Q: What is the target?

A: It is a DUF1653 domain-containing protein from Gammaproteobacteria, possibly a single domain of the full protein.

Q: Here is the target sequence: MLKTGTYQHFKGNYYQVLHIGRHSETEEYMVVYHPADNKEDIWLRPLTMFDETIERDGKMLKRFSFVKP

And here is the starting binder, an antibody Fv: VH: EVQLVQSGAEVKKPGASVKVSCKASGYTFTDYSIHWVRQAPGQGLEWIGGIRPAYGVTKYRQKFQGRVTMTADTSTSTVYMELSSLRSEDTAVYYCARADIIVRDKGVTLVLDVWGQGTLVTVSS VL: DVQVTQSPSSLSASVGDRVTITCRSSQSVLEIFGRYMLSWYLHKPGKAPQLLIYEASVRASGVPDRFSGSGSGTDFTLTISSLQPEDFATYYCMQDDNPSFTFGQGTKVEIK

Folding the sequences together gives this model.
Amino acid sequence: MLKTGTYQHFKGNYYQVLHIGRHSETEEYMVVYHPADNKEDIWLRPLTMFDETIERDGKMLKRFSFVKP
Amino acid sequence: EVQLVQSGAEVKKPGASVKVSCKASGYTFTDYSIHWVRQAPGQGLEWIGGIRPAYGVTKYRQKFQGRVTMTADTSTSTVYMELSSLRSEDTAVYYCARADIIVRDKGVTLVLDVWGQGTLVTVSS
Amino acid sequence: DVQVTQSPSSLSASVGDRVTITCRSSQSVLEIFGRYMLSWYLHKPGKAPQLLIYEASVRASGVPDRFSGSGSGTDFTLTISSLQPEDFATYYCMQDDNPSFTFGQGTKVEIK
């Protein structure tokens, strides 16, 4: 499930998800987002990486967790 | 009229390769991806993979990795699918299909909107 | 790998019947901004497949309104409200599981 709104990265920083598109060459879903404190800093990440579970210090964590709309 | 016209039926022996062509017309060939789907006798549809003709970028279902190669020739608006190391279970009708992107508010959706007529590939000993 | 199972595998029905076909995935279907990335196709012998429904519930252009789709999560339904003679065919759901597509095994709708 992907929603627009605020997400928290597992390192604690907050991000805003704005849109989803597809990569023009591969057609993969691409999440469009920025750090909560810098609207000008636009980032792209494949949906599979944005929505993945990672292992850190022996714990399984979501890379990004939905916080609020 | 948007059309995809495929090459004719093929009969192959186990271990051989087959190359099926899919010629596009009626639209800008390099604007759309082409995907391949097969149907073995008595079975359902199975997605094999796809190609972005403008860039030559391909994606294949893992079970076909190493046996399938998709290529595009933009000068003839034709996509090819080659399947190697054929087995009897590869007997199927092979379809090419154009993927369209449906744009909506904040998102896009990929659909297979135009299909070729199908190509029967028979693998028999 | 994602596995998609349709139910039933086949059915017999009469013209005018209401037909319901289900599609169940081994993994949650991608929900992107409130829309599910699941589509339905119709396939008649000797013809190419035809798109019916996309985003789980949106009819493709030219598709009669007797066809409707619904569902969420792992469970989706195609309904034909009043079966017509041209509707006897095999129906497939297809999941976009980024970057691959996975079809259900199909549901054959036959004349009773």

Where is the site?

A: It centres on target V17 to Y29, two strand segments and the loop between them, with M1 to T4 and the helical L47 and T48 alongside. All complexes here are modelled, and all binding outcomes are predicted from them rather than measured. Binder residues are labelled heavy or light and numbered sequentially along each chain. Each trial is compared with the template, the best design so far.

Q: What does heavy I101->L + light N98->Y do?

A: The starting design has no reliable placement on the target, so these CDR-H3 and CDR-L3 residues have no assignable contacts. The pair is predicted to be tolerated, with little change. The placement stays uncertain and the template is kept.

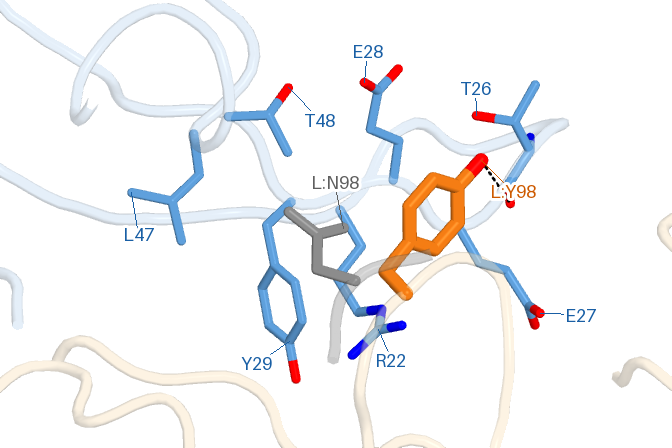
Light N98->Y is shown near target E27, E28 and Y29, with the old side chain gray, the new one orange and target residues blue. Only one of the repeated predictions is pictured each time, with dashes for its possible hydrogen bonds; the description keeps to bonds found in a majority of the models.

Q: What about light I32->R + light D96->V?

A: Neither old residue has known contacts. The mutations are predicted to impair binding and are dropped. They add a positive charge and remove a negative one, but no dependable structure explains the result.

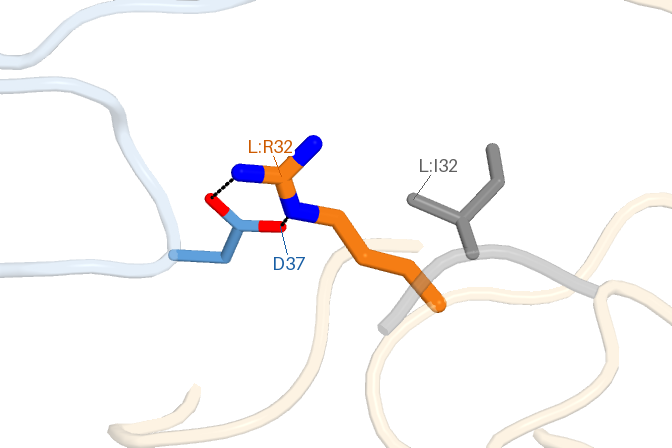
Light I32->R is shown with target D37, the old binder laid onto the new pose.

Q: And heavy Y55->H + heavy K59->L + heavy L110->D + light L30->M?

A: The original contacts are again unknown. This set is predicted to be damaging, so the starting design remains the template. The variant also lacks a settled position, leaving the cause open.

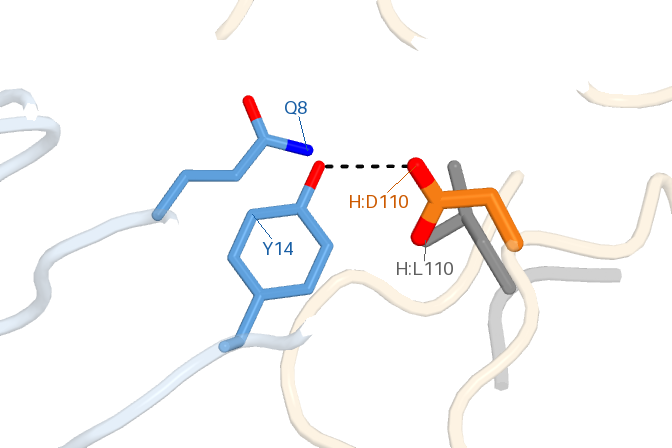
Heavy L110->D is shown with target Q8 and Y14, the old binder laid onto the new pose.

Q: What happens with heavy Y55->F + light P99->A?

A: These residues, in CDR-H2 and CDR-L3, have no established partners. The pair is predicted to improve binding and becomes the template. A credible complex now emerges, with heavy F55 against target S24 and E25, and light A99 against target E27. Losing the hydroxyl may ease packing on the target loop, and replacing proline may relax CDR-L3, but the effects cannot be separated.

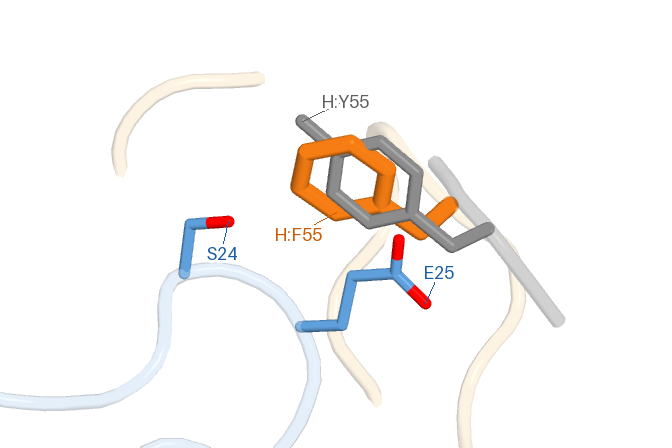
Heavy Y55->F is shown with target S24 and E25.

Q: How does heavy S33->P + heavy V108->K fare?

A: Heavy S33 in CDR-H1 hydrogen-bonds to target E27. Heavy V108 in CDR-H3 rests on target G21 and R22 and makes a backbone hydrogen bond to Y29. The trial is predicted to impair binding and is discarded. The placement becomes uncertain, perhaps because proline cannot donate serine's hydrogen bond and lysine brings positive charge near target R22.

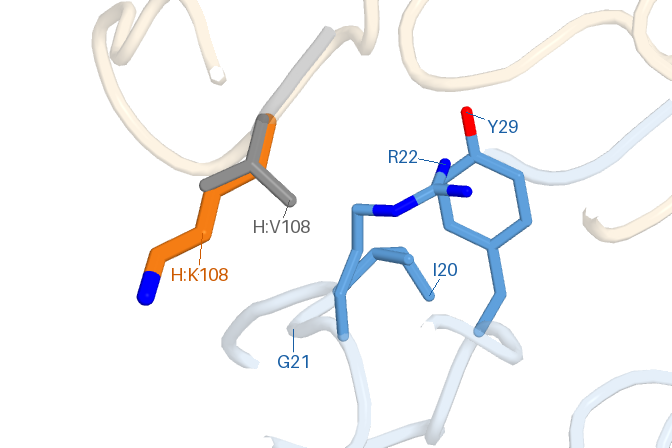
Heavy V108->K is shown with target I20, G21, R22 and Y29.

Q: What of heavy I101->V + light L30->Y?

A: Heavy I101 makes no consistent contact, while light L30 in CDR-L1 lies against target Y29. The combination is predicted to be advantageous and is carried forward. Light Y30 reaches both target Y29 and L47, and light D96 gains a hydrogen bond to target Y29. Heavy V108 loses its backbone bond to that tyrosine, and heavy L110 leaves target E27. Wider hydrophobic coverage may outweigh those losses, although heavy V101 could contribute indirectly.

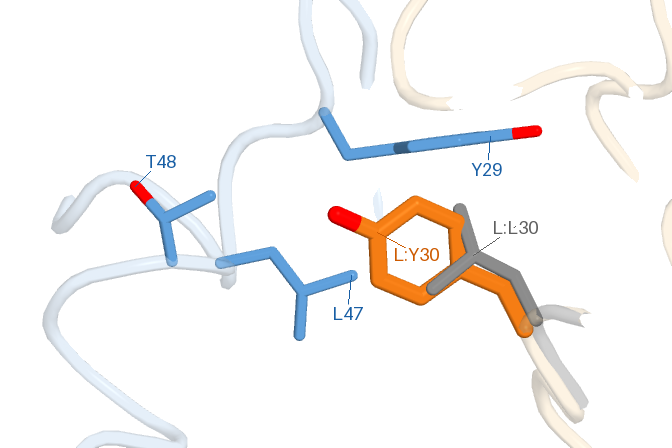
Light L30->Y is shown with target Y29, L47 and T48.

Q: And light Y30->L + light N98->T?

A: Light Y30 covers target Y29 and L47, while light N98 touches target E28 and hydrogen-bonds to the backbone of Y29. The pair is predicted to be damaging, so the template stands. No reliable complex remains. Threonine may be too short to keep asparagine's bond, but this trial alone cannot assign the loss.

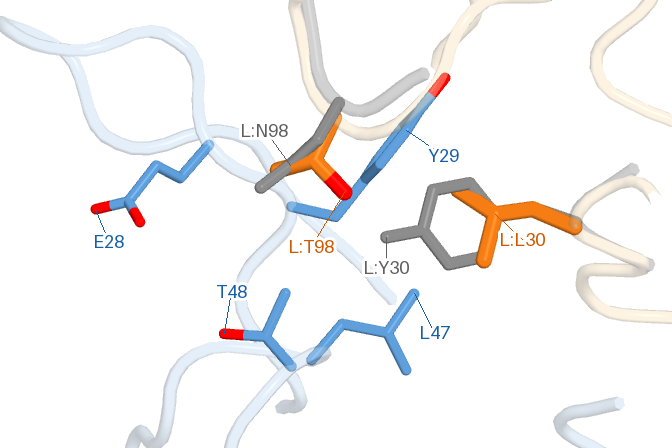
Light N98->T + light Y30->L is shown with target E28, Y29, L47 and T48.

Q: What does heavy V108->M + heavy L110->E + light E31->W + light M37->E do?

A: Heavy V108 grazes target I20, R22 and Y29, and heavy L110 leans on target R22. Light E31 touches target M1 and pairs backbones with L2, while light M37 meets target Y29. The set is predicted to impair binding severely and is rejected. The binder loses its defined position. Placing two charges at nonpolar contacts could be costly, as could the added bulk elsewhere.

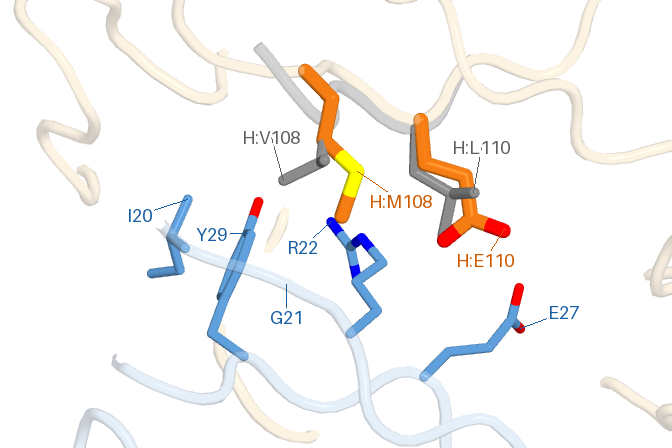
Heavy V108->M + heavy L110->E is shown with target I20, R22, E27 and Y29, the variant laid onto the earlier pose.

Q: How about heavy G107->N + light V58->T + light D96->E?

A: Only light D96 has steady contacts, a salt bridge to target R22 and a hydrogen bond to Y29. The trial is predicted to improve binding and supplies the new template. Light E96 keeps both interactions and also lies against target Y29, plausibly helped by its extra methylene. Heavy N107 brushes target I20, heavy V108 gains contact with target G21, and light T58 in CDR-L2 has no lasting partner. No single mutation can take the credit.

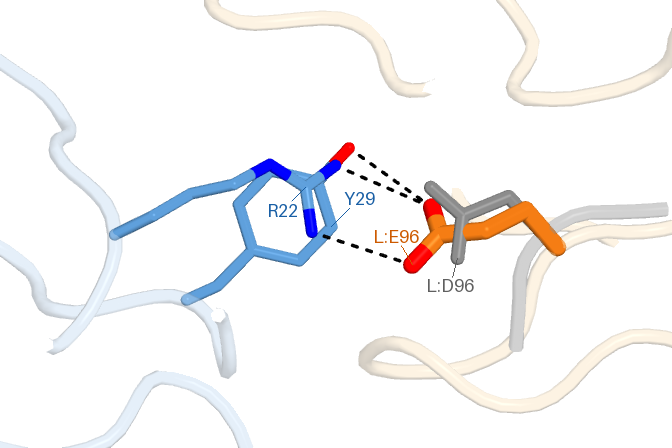
Light D96->E is shown with target R22 and Y29.

Q: What follows from heavy Y32->H + heavy V57->I + heavy D100->E + light Y30->L?

A: Heavy V57 in CDR-H2 touches target E25, and light Y30 now rests only on target L47. Heavy Y32 and D100 have no regular contacts. The set is predicted to be advantageous and is adopted. Heavy I57 stays on target E25, light L30 spans target Y29 and L47, and light M37 loses target Y29. Heavy H32 and E100 gain no contacts. Improved nonpolar fit is a possible reason. Since leucine is acceptable here, light N98->T looks the likelier cause of the earlier setback involving light Y30->L, though the backgrounds differ.

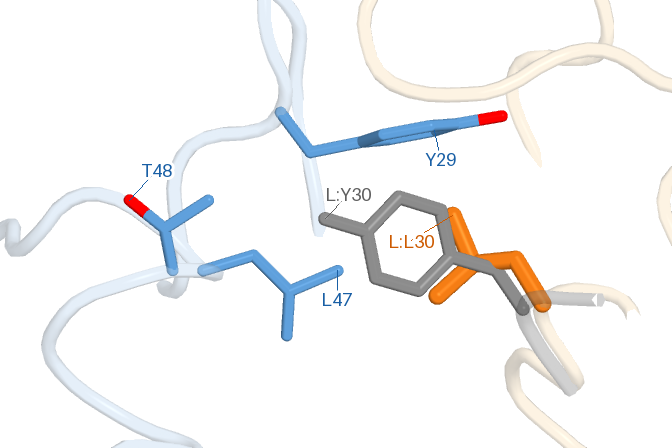
Light Y30->L is shown with target Y29, L47 and T48.

Q: And heavy I57->T + heavy N107->R?

A: Heavy I57 sits against target E25, and heavy N107 just reaches target I20. The pair is predicted to impair binding and is not kept. Yet heavy T57 touches target E25 and T26 and hydrogen-bonds to the E25 backbone. Heavy R107 still skims target I20, heavy F55 gains target S24, and heavy K106 gains target H19. These added contacts do not explain the decline.

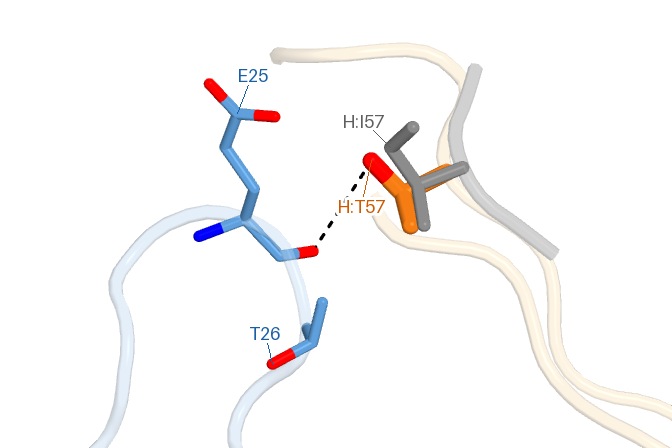
Heavy I57->T is shown with target E25 and T26.

Q: What about heavy V101->T + light I32->V + light A99->L?

A: Heavy V101 grazes target R22 and E27, light I32 nestles against target I20, Y29 and L47, and light A99 meets target E27. The trial is predicted to be strongly damaging, and the template stays. Light V32 retains only target I20, heavy T101 disengages, and light L99 remains on target E27. Heavy K59 loses its salt bridge to target E28, and heavy V108 and light E96 lose packing against target Y29, although heavy K106 gains target H19. Valine may underfill the hydrophobic patch, while the bulkier leucine may displace its neighbours.

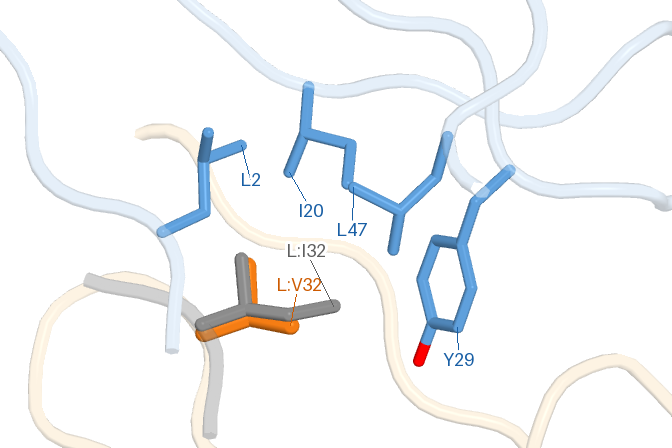
Light I32->V is shown with target L2, I20, Y29 and L47.

Q: How does heavy I57->V + heavy V101->I + heavy K106->G + heavy N107->G fare?

A: Heavy I57 contacts target E25. The others make only glancing contacts: heavy V101 with target R22 and E27, heavy K106 with target T4 and L18 to I20, and heavy N107 with target I20. The set is predicted to impair binding greatly and is dropped. Heavy V57 shifts to target T26, heavy I101 presses on target R22, heavy G106 brushes target I20, and heavy G107 has no steady partner. Light I32 loses target L47 and light F33 loses target V17. Adjacent glycines may loosen CDR-H3 and disturb the wider fit.

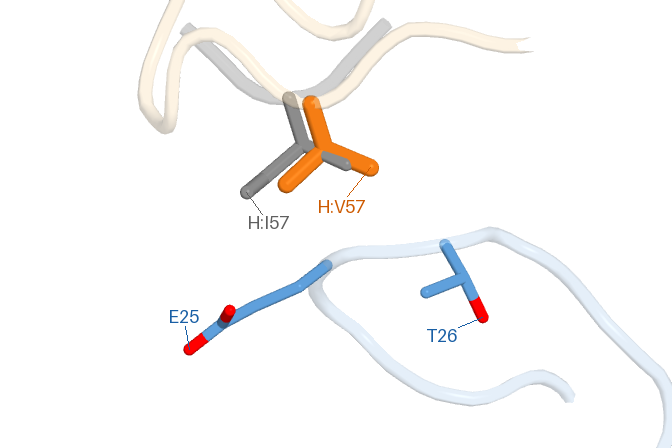
Heavy I57->V is shown with target E25 and T26.

Q: What does heavy R52->Y + heavy F55->R + light L30->F + light F33->I do?

A: Heavy R52 hydrogen-bonds to the target S24 backbone and touches E27. Heavy F55 meets target E25, and light L30 covers target Y29 and L47. Light F33 pairs backbones with target L2 and contacts L2, K3, T4, V17, H19 and I20. The combination is predicted to be highly damaging and is set aside. No trustworthy placement survives, possibly because both the broadly packed ring of light F33 and the arginine's hydrogen bond are removed.

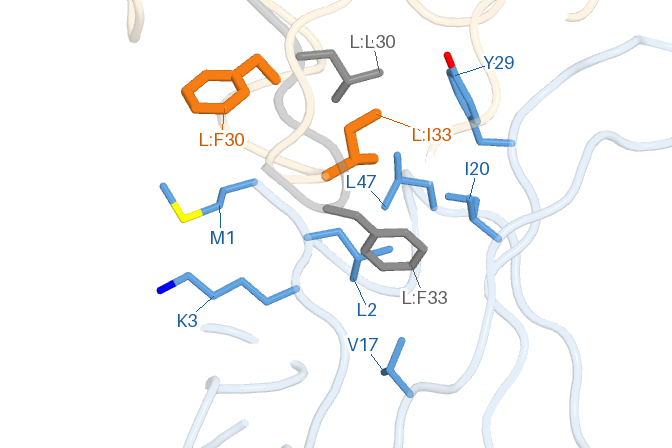
Light F33->I + light L30->F is shown with target L2, V17, I20, Y29 and L47, the variant laid onto the earlier pose.

Q: And heavy F55->Y + heavy K106->G + heavy L110->R + light N98->P?

A: Heavy F55 rests on target E25, heavy K106 skims target T4 and L18 to I20, and heavy L110 contacts target R22 and E27. Light N98 touches target E28 and bonds to the Y29 backbone. The trial is predicted to impair binding sharply, leaving the template in place. The complex becomes uncertain. Proline removes the bonding amide, arginine may repel target R22, and tyrosine restores the starting hydroxyl, so several causes are plausible.

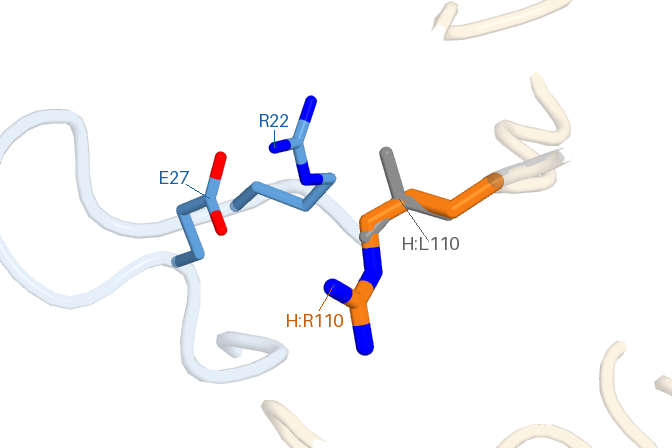
Heavy L110->R is shown with target R22 and E27.

Q: What happens with heavy F55->N + heavy V108->E?

A: Heavy F55 lies on target E25. Heavy V108 fits against target I20, G21, R22 and Y29, with a backbone hydrogen bond to R22. The pair is predicted to be severely damaging and is rejected. New contacts cannot be assigned reliably. Both mutations make a nonpolar side chain polar, which probably weakens packing despite glutamate's possible attraction to target R22.

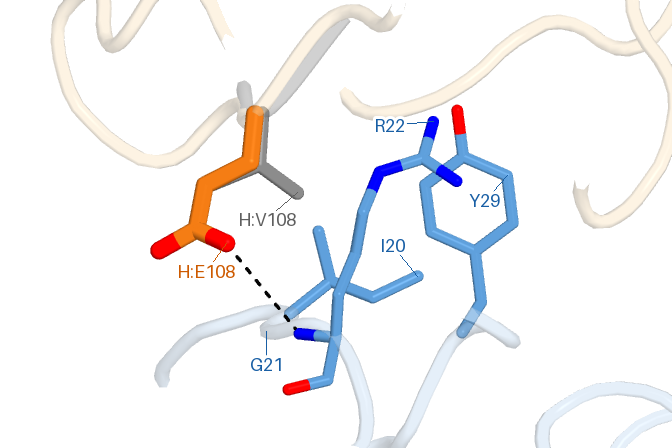
Heavy V108->E is shown with target I20, G21, R22 and Y29.

Q: Which design is best overall?

A: It is the template formed by heavy Y32->H + heavy V57->I + heavy D100->E + light Y30->L. It also inherits heavy F55, V101 and N107 and light T58, E96 and A99. It is predicted to bind far better than the start, with moderate confidence in the modelled interface.

Its sequence is: VH: EVQLVQSGAEVKKPGASVKVSCKASGYTFTDHSIHWVRQAPGQGLEWIGGIRPAFGITKYRQKFQGRVTMTADTSTSTVYMELSSLRSEDTAVYYCARAEVIVRDKNVTLVLDVWGQGTLVTVSS VL: DVQVTQSPSSLSASVGDRVTITCRSSQSVLEIFGRYMLSWYLHKPGKAPQLLIYEASTRASGVPDRFSGSGSGTDFTLTISSLQPEDFATYYCMQEDNASFTFGQGTKVEIK

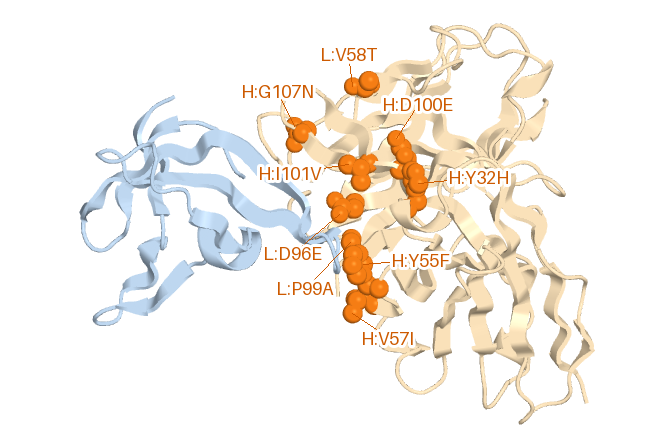
The whole final complex is shown with the target pale blue, the binder pale orange and side chains that differ from the start as orange spheres.

Q: What does this target want from a binder?

A: Mutations always come in groups here, so individual preferences are inferences. The predictions favor aliphatic light L30 and I32 on the target patch of I20, Y29 and L47, and aromatic light F33 between the target's N-terminus and the strand from V17 to I20. The backbones of light E31 and F33 pair with target L2. Nonpolar heavy V108 and L110 suit the surface around target R22, as heavy F55 and I57 suit target E25.

The favored polar groups have specific partners: acidic light E96 for target R22 and Y29, the light N98 amide for the target Y29 backbone, heavy S33 for target E27, heavy R52 for the target S24 backbone, and basic heavy K59 for target E28. Small light A99 fits beside target E27.

The predictions disfavor combinations that put charge at heavy 108 or 110, add polarity at heavy 55, shrink light I32 or F33, replace heavy S33 or light N98 with proline, or place glycines at both heavy 106 and 107.